The target is a bacterial protein containing DUF2203, a domain of unknown function, and the sequence used may cover only that domain. The site spans a helical face and its neighbouring loops. All structures and outcomes here are predicted by a model, and none has been measured.

Target sequence: METQVKYFTVAEANRTLPLVKRIVRDIINTAYEIRSKSDLLGGHYHGNPDILKMSSQINEYIKELEEIGCLYKDWNFQIGLVDFPALINDKEVYLCWRSDEKEIKFYHELTNGYSDRKPIPPEYL

Starting nanobody: QVQLQESGGGLVQAGGSLRLSCAASGNISRREIMGWYRQAPGKEREFVAGIDRDGDTKYADSVKGRFTISRDNAKNTVYLQMNSLKPEDTAVYYCAVIPIDQMILRNEADYWGQGTQVTVSS

Computed backbone of the complex, before any changes:
């Protein structure tokens, strides 16, 4: 796994969010197109050049998020979830955003899994 | 390069339990999922369960509520606890490392283990 060294403040992450939202929308739309094309092929998608191209494009979008400093986390490719590395109380955490949320309001610790996100303390907003 | 070693398969009676383990050697990126696929005789390999480094999980509908995947990041190891086993769970179970973009269609992995046989008898 590639280690990110950039830490966001909540304000920086929220300022970055309009760009992140566009990239996530492209990811979700392209994933929808991949599934639609596979359905048209009756599930016989292996080696299909359009599916290979679209899959490569999703990988490039995910790399764009990493270049910004954040991580794409929704591997169901349904709604989109992005983590932003941050420090709260001098401890490494992830600010956590789902694409249906207007702003970043939650975080979770690096070691806690999929259901343990907490509201960001007001002093960090 | 990642190498994967499964263990814990075997023969068990219906209703029984098994726990599979998969130890990974090498670097696994945060863009990758560790998981399990299975292949019964004469059938295509199918996704069973996956887990990312943060502990977020996904399960095939056929195993939800019966199987639990977990991960020990310090040991770079994933586990599949299989409860309430049925004869239709009989398969070779493969540990896999799957790039996150490949989860859209759930059919490709970067690395596969050698497989471990699980046989559930009535």

Numbering is sequential along each chain and follows no antibody scheme. Initially, the binder's CDR1 reaches target Glu66, Leu71 and Trp75, CDR2 meets the target loop from Lys73 to Asn76, and CDR3 lies across the helices. Each round edits the best design so far, called the parent.

## Round 1

The CDR2 edits p.Arg53Lys and p.Thr57Leu leave computed binding about level, and the parent stays. Neither basic side chain at 53 holds a steady target contact, and leucine at 57, like threonine, only grazes target Trp75.

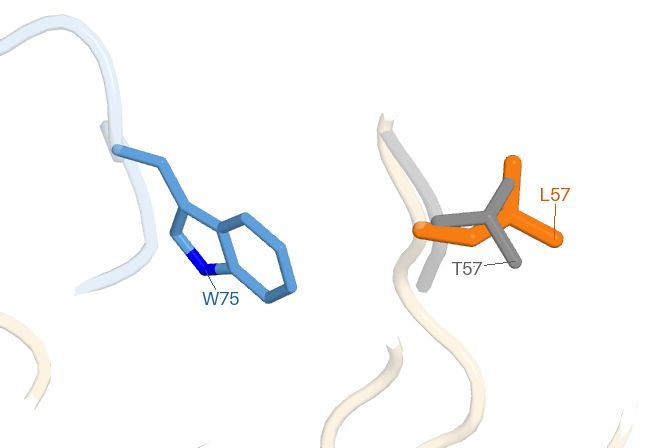
p.Thr57Leu near Trp75, with the old binder overlaid on the new pose, the old side chain gray, the new one orange and target residues blue. The close-ups each come from a single predicted structure, whose polar contacts are dashed; a bond that most other predictions lack is treated as absent in the text.

## Round 2

With p.Lys58Asn in CDR2 and p.Asp101Tyr in CDR3, the design comes out ahead in the prediction and becomes the parent. Binder Asn58 keeps lysine's packing on target Trp75 but gives up the hydrogen bond to Asn76. Binder Tyr101 retains aspartate's contacts with target Ile58 and Asn59 and adds Ser55. A ring with a polar tip plausibly suits this partly hydrophobic patch better than a charge, though neither edit is tested alone.

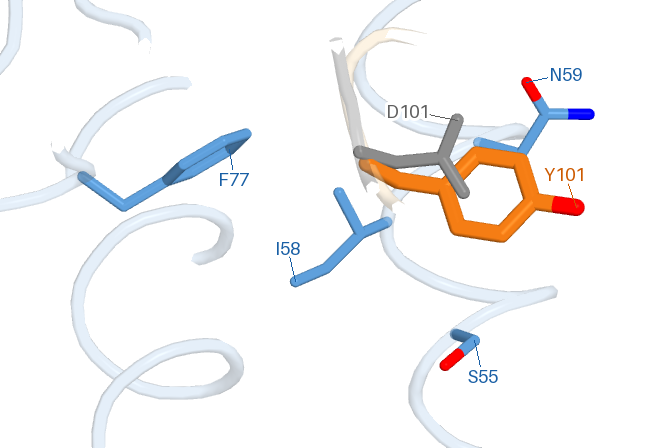
p.Asp101Tyr with target Ser55, Ile58, Asn59 and Phe77.

## Round 3

The CDR1 edit p.Arg31Ile is expected to reduce affinity sharply and is discarded. Binder Arg31 lies against target Ile62, Lys63 and Glu66, forming a salt bridge with the glutamate. The short, uncharged isoleucine makes no lasting contact. The pose shifts, and although binder Arg53 takes up Glu66, binder Arg30 and Ile33 lose their partners. Arginine's reach and charge appear to anchor CDR1.

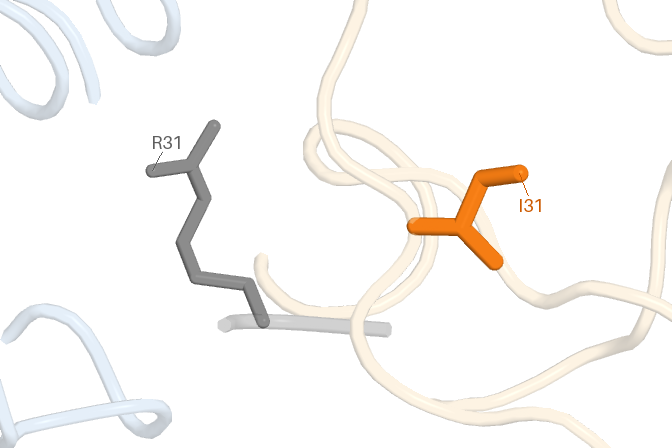
p.Arg31Ile, with the old binder overlaid on the new pose.

## Round 4

Computed binding goes down with p.Ile51Arg and p.Asn58Tyr in CDR2, so the parent is retained. Arginine at 51 loses isoleucine's faint contact with target Trp75, while tyrosine at 58 keeps Trp75 and adds Asn76. Binder Arg30 also loses its hydrogen bond to target Tyr94. These modest differences do not clearly explain the decline.

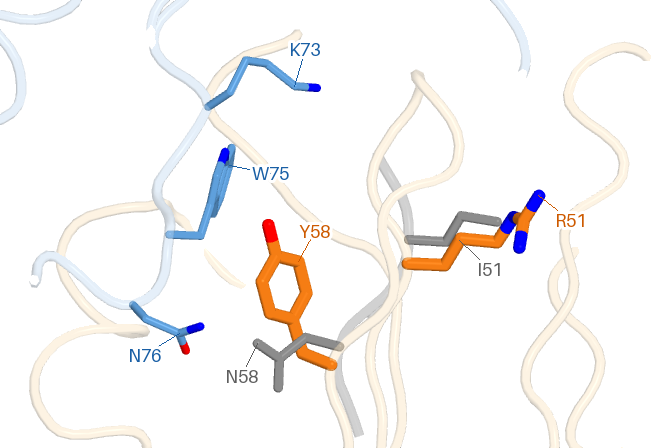
p.Asn58Tyr and p.Ile51Arg with target Lys73, Trp75 and Asn76.

## Round 5

The CDR3 pair p.Tyr101Leu and p.Asn107Ser comes out far behind in the prediction and is dropped. Leucine at 101 leaves tyrosine's patch on target Ser55, Ile58 and Asn59 for Ile34, Tyr45 and Ile51. Serine at 107 hydrogen-bonds to target Tyr45, where asparagine packs. Binder Arg30 also detaches from target Leu71 and Tyr94, suggesting a disturbance that extends beyond CDR3.

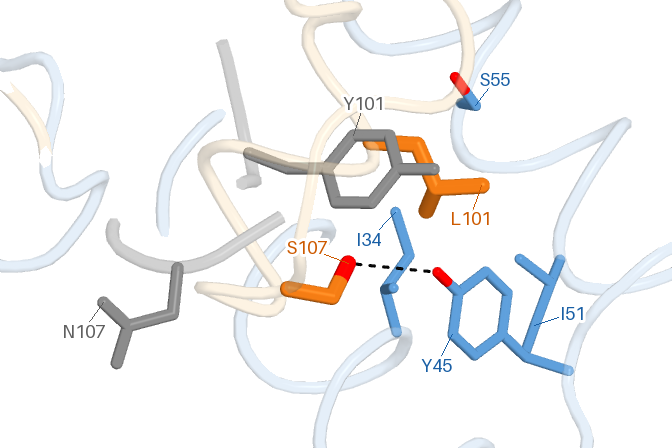
p.Tyr101Leu and p.Asn107Ser with target Ile34, Tyr45, Ile51 and Ser55, the old binder overlaid on the new pose.

## Round 6

Together, p.Asp54Ser in CDR2 and p.Leu105Trp in CDR3 are expected to reduce affinity, and neither is kept. Serine at 54 trades aspartate's salt bridge with target Lys73 for a hydrogen bond and no longer hydrogen-bonds to Tyr94. Tryptophan at 105 keeps target Ile34 and Tyr45 but exchanges Arg35 and Ser38 for Ile51 and Ser55, perhaps because it is too large for leucine's place. Either edit could be responsible.

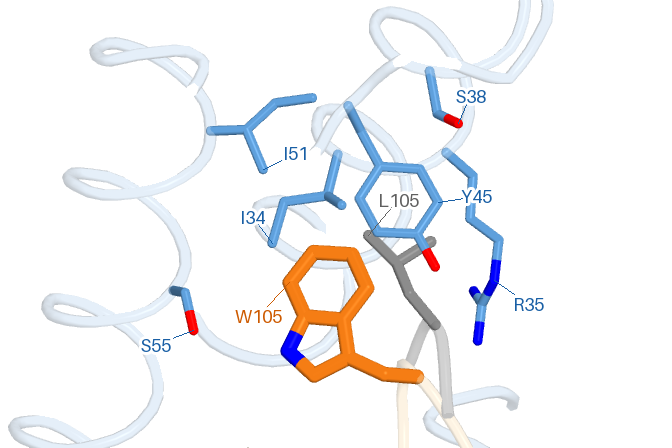
p.Leu105Trp with target Ile34, Arg35, Ser38, Tyr45, Ile51 and Ser55.

## Round 7

On its own, p.Asp54Ile in CDR2 comes out behind in the prediction, leaving the parent in place. Isoleucine merely brushes target Leu71, Lys73 and Tyr94, and can form neither aspartate's salt bridge to Lys73 nor its hydrogen bond to Tyr94. Read alongside the serine variant, this points to a preference for a carboxylate.

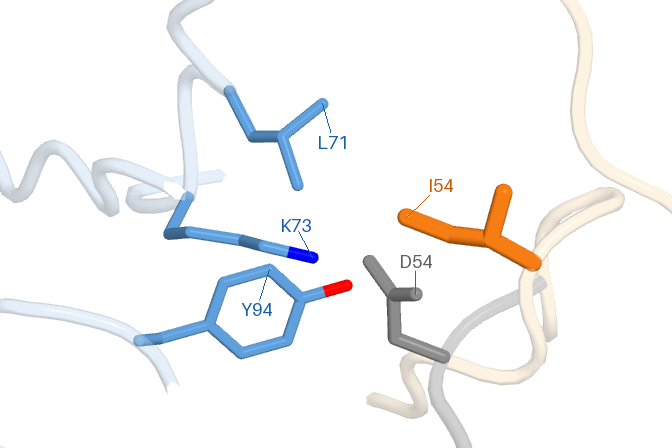
p.Asp54Ile with target Leu71, Lys73 and Tyr94.

## Round 8

Computed binding goes up with p.Ile100Phe in CDR3, which is carried forward. Isoleucine touches target Ile62 and Phe77, whereas phenylalanine keeps Phe77 and reaches Tyr72, Asp74 and Trp75. Binder Arg106 also gains a hydrogen bond to the backbone of target Trp75. The broad ring probably fits this aromatic-rich loop better than a branched aliphatic group.

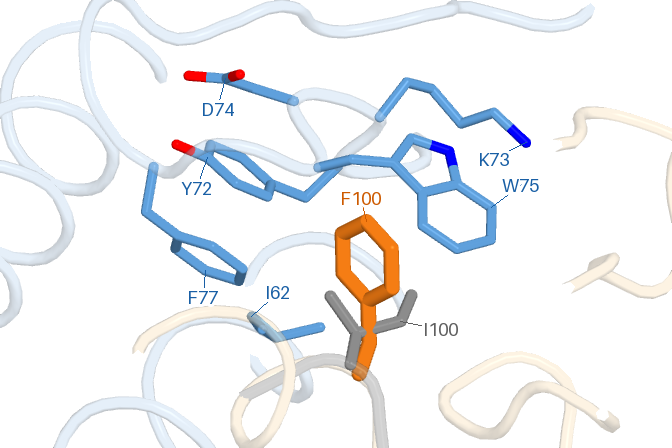
p.Ile100Phe with target Ile62, Tyr72, Asp74, Trp75 and Phe77.

## Round 9

The CDR2 edits p.Asp56Trp and p.Asn58Val put the design far behind in the prediction and are set aside. Tryptophan at 56 loses aspartate's salt bridge to target Lys73, but hydrogen-bonds to that residue's backbone and adds packing on Trp75 and Leu81. Valine at 58 only skims target Trp75, on which asparagine rests. Binder Phe100 loses target Tyr72, Asp74 and Phe77, which may outweigh the new packing.

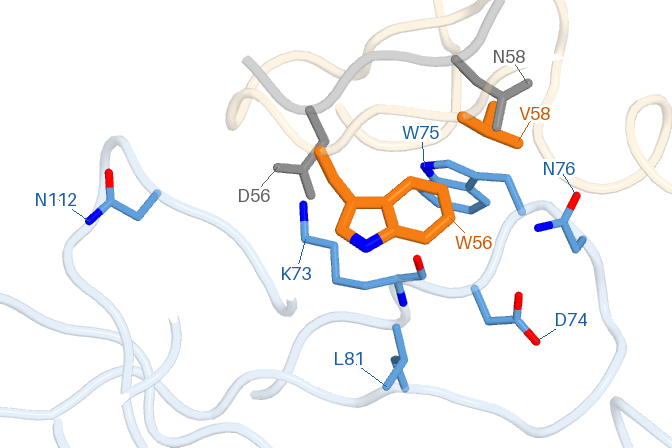
p.Asp56Trp and p.Asn58Val with target Lys73, Trp75, Asn76 and Leu81.

## Round 10

Combining p.Asn58Val in CDR2 with p.Leu105Phe in CDR3 sends computed binding steeply down, and the parent stands. This time valine at 58 preserves the packing on target Trp75. Phenylalanine at 105, like tryptophan, abandons target Arg35 and Ser38 and reaches Ile51, while binder Phe100 loses target Phe77. A ring at 105 may unsettle CDR3, but Val58 features in the previous large drop too, so the cause remains open.

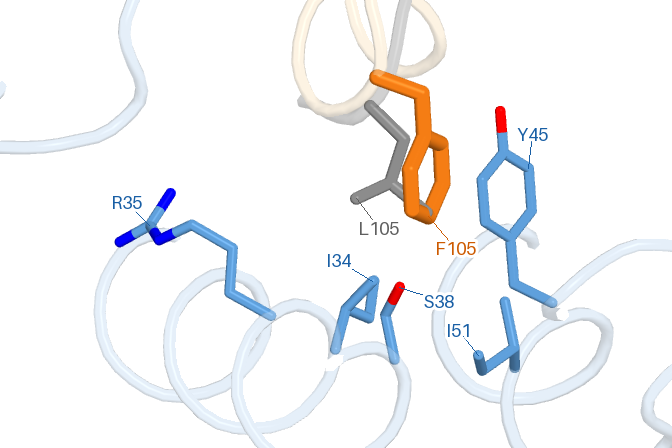
p.Leu105Phe with target Ile34, Arg35, Ser38, Tyr45 and Ile51.

## Round 11

The CDR2 edit p.Gly50Asn is expected to reduce affinity and is not adopted. Glycine sits at the fringe of target Trp75, and asparagine finds no stable partner. The pose changes, taking binder Arg31 off target Ile62, Lys63 and Glu66 and close to the like charge of Lys73. There may be little room for a side chain at 50.

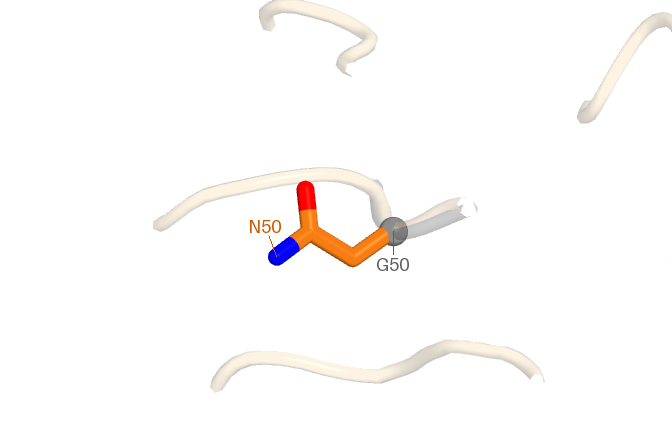
p.Gly50Asn, with the old binder overlaid on the new pose.

## Round 12

Two conservative edits, p.Ile33Val in CDR1 and p.Asp56Glu in CDR2, come out behind in the prediction and go no further. Valine at 33 still packs on target Trp75. The longer glutamate at 56 loses target Lys73 and only grazes Trp75, Gly113 and Tyr114. Binder Arg106 and Asn107 also lose hydrogen bonds to target Trp75 and Tyr45, respectively. Preserving charge does not necessarily preserve contacts.

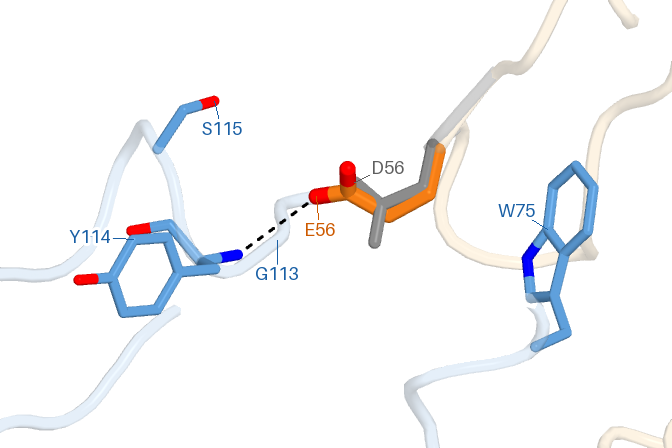
p.Asp56Glu with target Trp75, Gly113, Tyr114 and Ser115, the old binder overlaid on the new pose.

## Round 13

Pairing p.Asp52Phe in CDR2 with p.Ile104Val in CDR3 is expected to enhance affinity, and this design becomes the parent. Phenylalanine at 52 replaces a salt bridge to target Lys73 with packing on Lys73 and Trp75. Binder Asp56 loses its bridge to the same lysine, though Asp54 keeps its own. Valine at 104 retains target Ala31, Ile34 and Phe77 but releases Ile58. Nonpolar packing may be worth more here than additional acids around one lysine, although the edits cannot be separated.

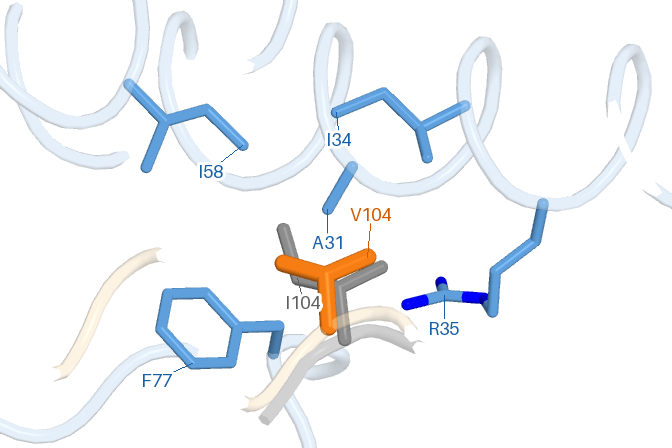
p.Ile104Val with target Ala31, Ile34, Arg35, Ile58 and Phe77.

## Round 14

With p.Phe100Val and p.Glu108Gln in CDR3, computed binding goes down, and both are rejected. Valine at 100 loses the target stretch from Tyr72 to Trp75 and touches Ile62 and Phe77, as isoleucine did, consistent with a preference for a ring. Glutamine at 108 loses glutamate's hydrogen bond and close packing with target His46, which may also contribute.

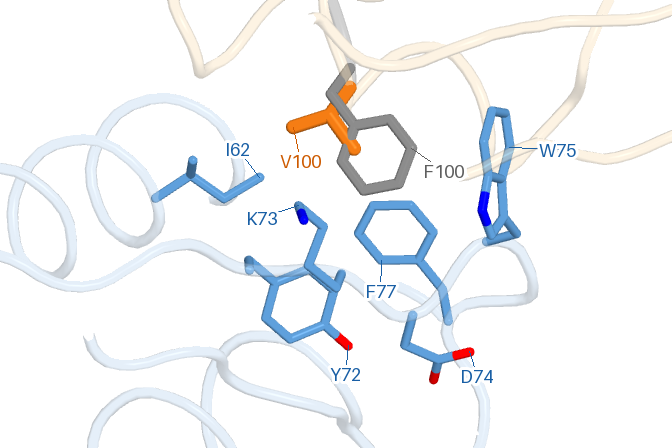
p.Phe100Val with target Ile62, Tyr72, Lys73, Asp74, Trp75 and Phe77.

## Round 15

The CDR2 edit p.Thr57Trp finishes about even in the prediction, so the parent is unchanged. Tryptophan, like threonine and leucine, makes only glancing contact with target Trp75, suggesting that this side chain contributes little to the interface.

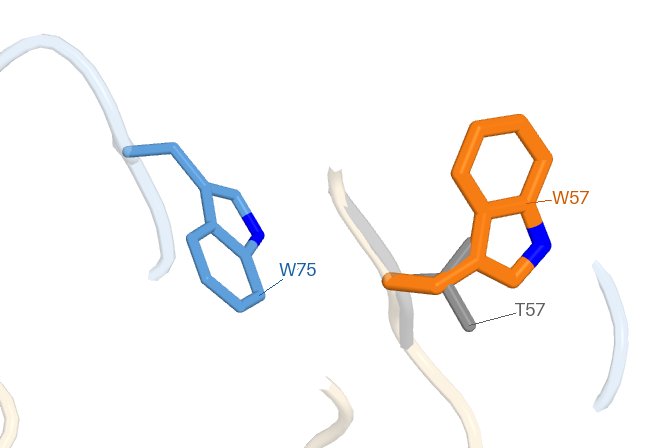
p.Thr57Trp near target Trp75.

## The final design

The best design overall comes from round 13 and carries p.Asp52Phe, p.Lys58Asn, p.Ile100Phe, p.Asp101Tyr and p.Ile104Val. It comes out far ahead of the start in the prediction, with a confidently modelled interface.

Final nanobody: QVQLQESGGGLVQAGGSLRLSCAASGNISRREIMGWYRQAPGKEREFVAGIFRDGDTNYADSVKGRFTISRDNAKNTVYLQMNSLKPEDTAVYYCAVIPFYQMVLRNEADYWGQGTQVTVSS

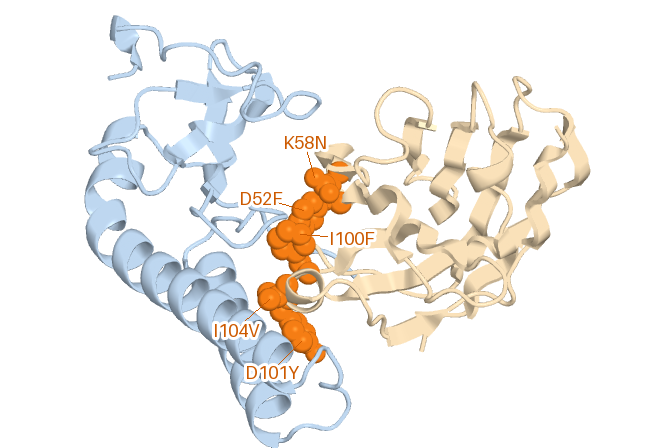
The final complex, with the target pale blue, the binder pale orange and side chains that differ from the start as orange spheres.

The predictions favor surrounding target Trp75 and its loop with binder Ile33, Asn58 and aromatic rings at 52 and 100, with single-edit support for Phe100. Beside this packing, they favor a long, positive arginine at binder position 31 for target Glu66, and aspartate at 54 for target Lys73 and Tyr94. On the helical face, evidence from paired edits points to binder Tyr101 and the aliphatic Val104 and Leu105, while binder Glu108 hydrogen-bonds to target His46.

The predictions disfavor isoleucine in place of the charges at binder positions 31 and 54, and asparagine at 50. Less certainly, they argue against rings at 105, valine at 58 and replacing Asp56. Binder positions 53 and 57 appear tolerant of the substitutions tried, with no predicted gain.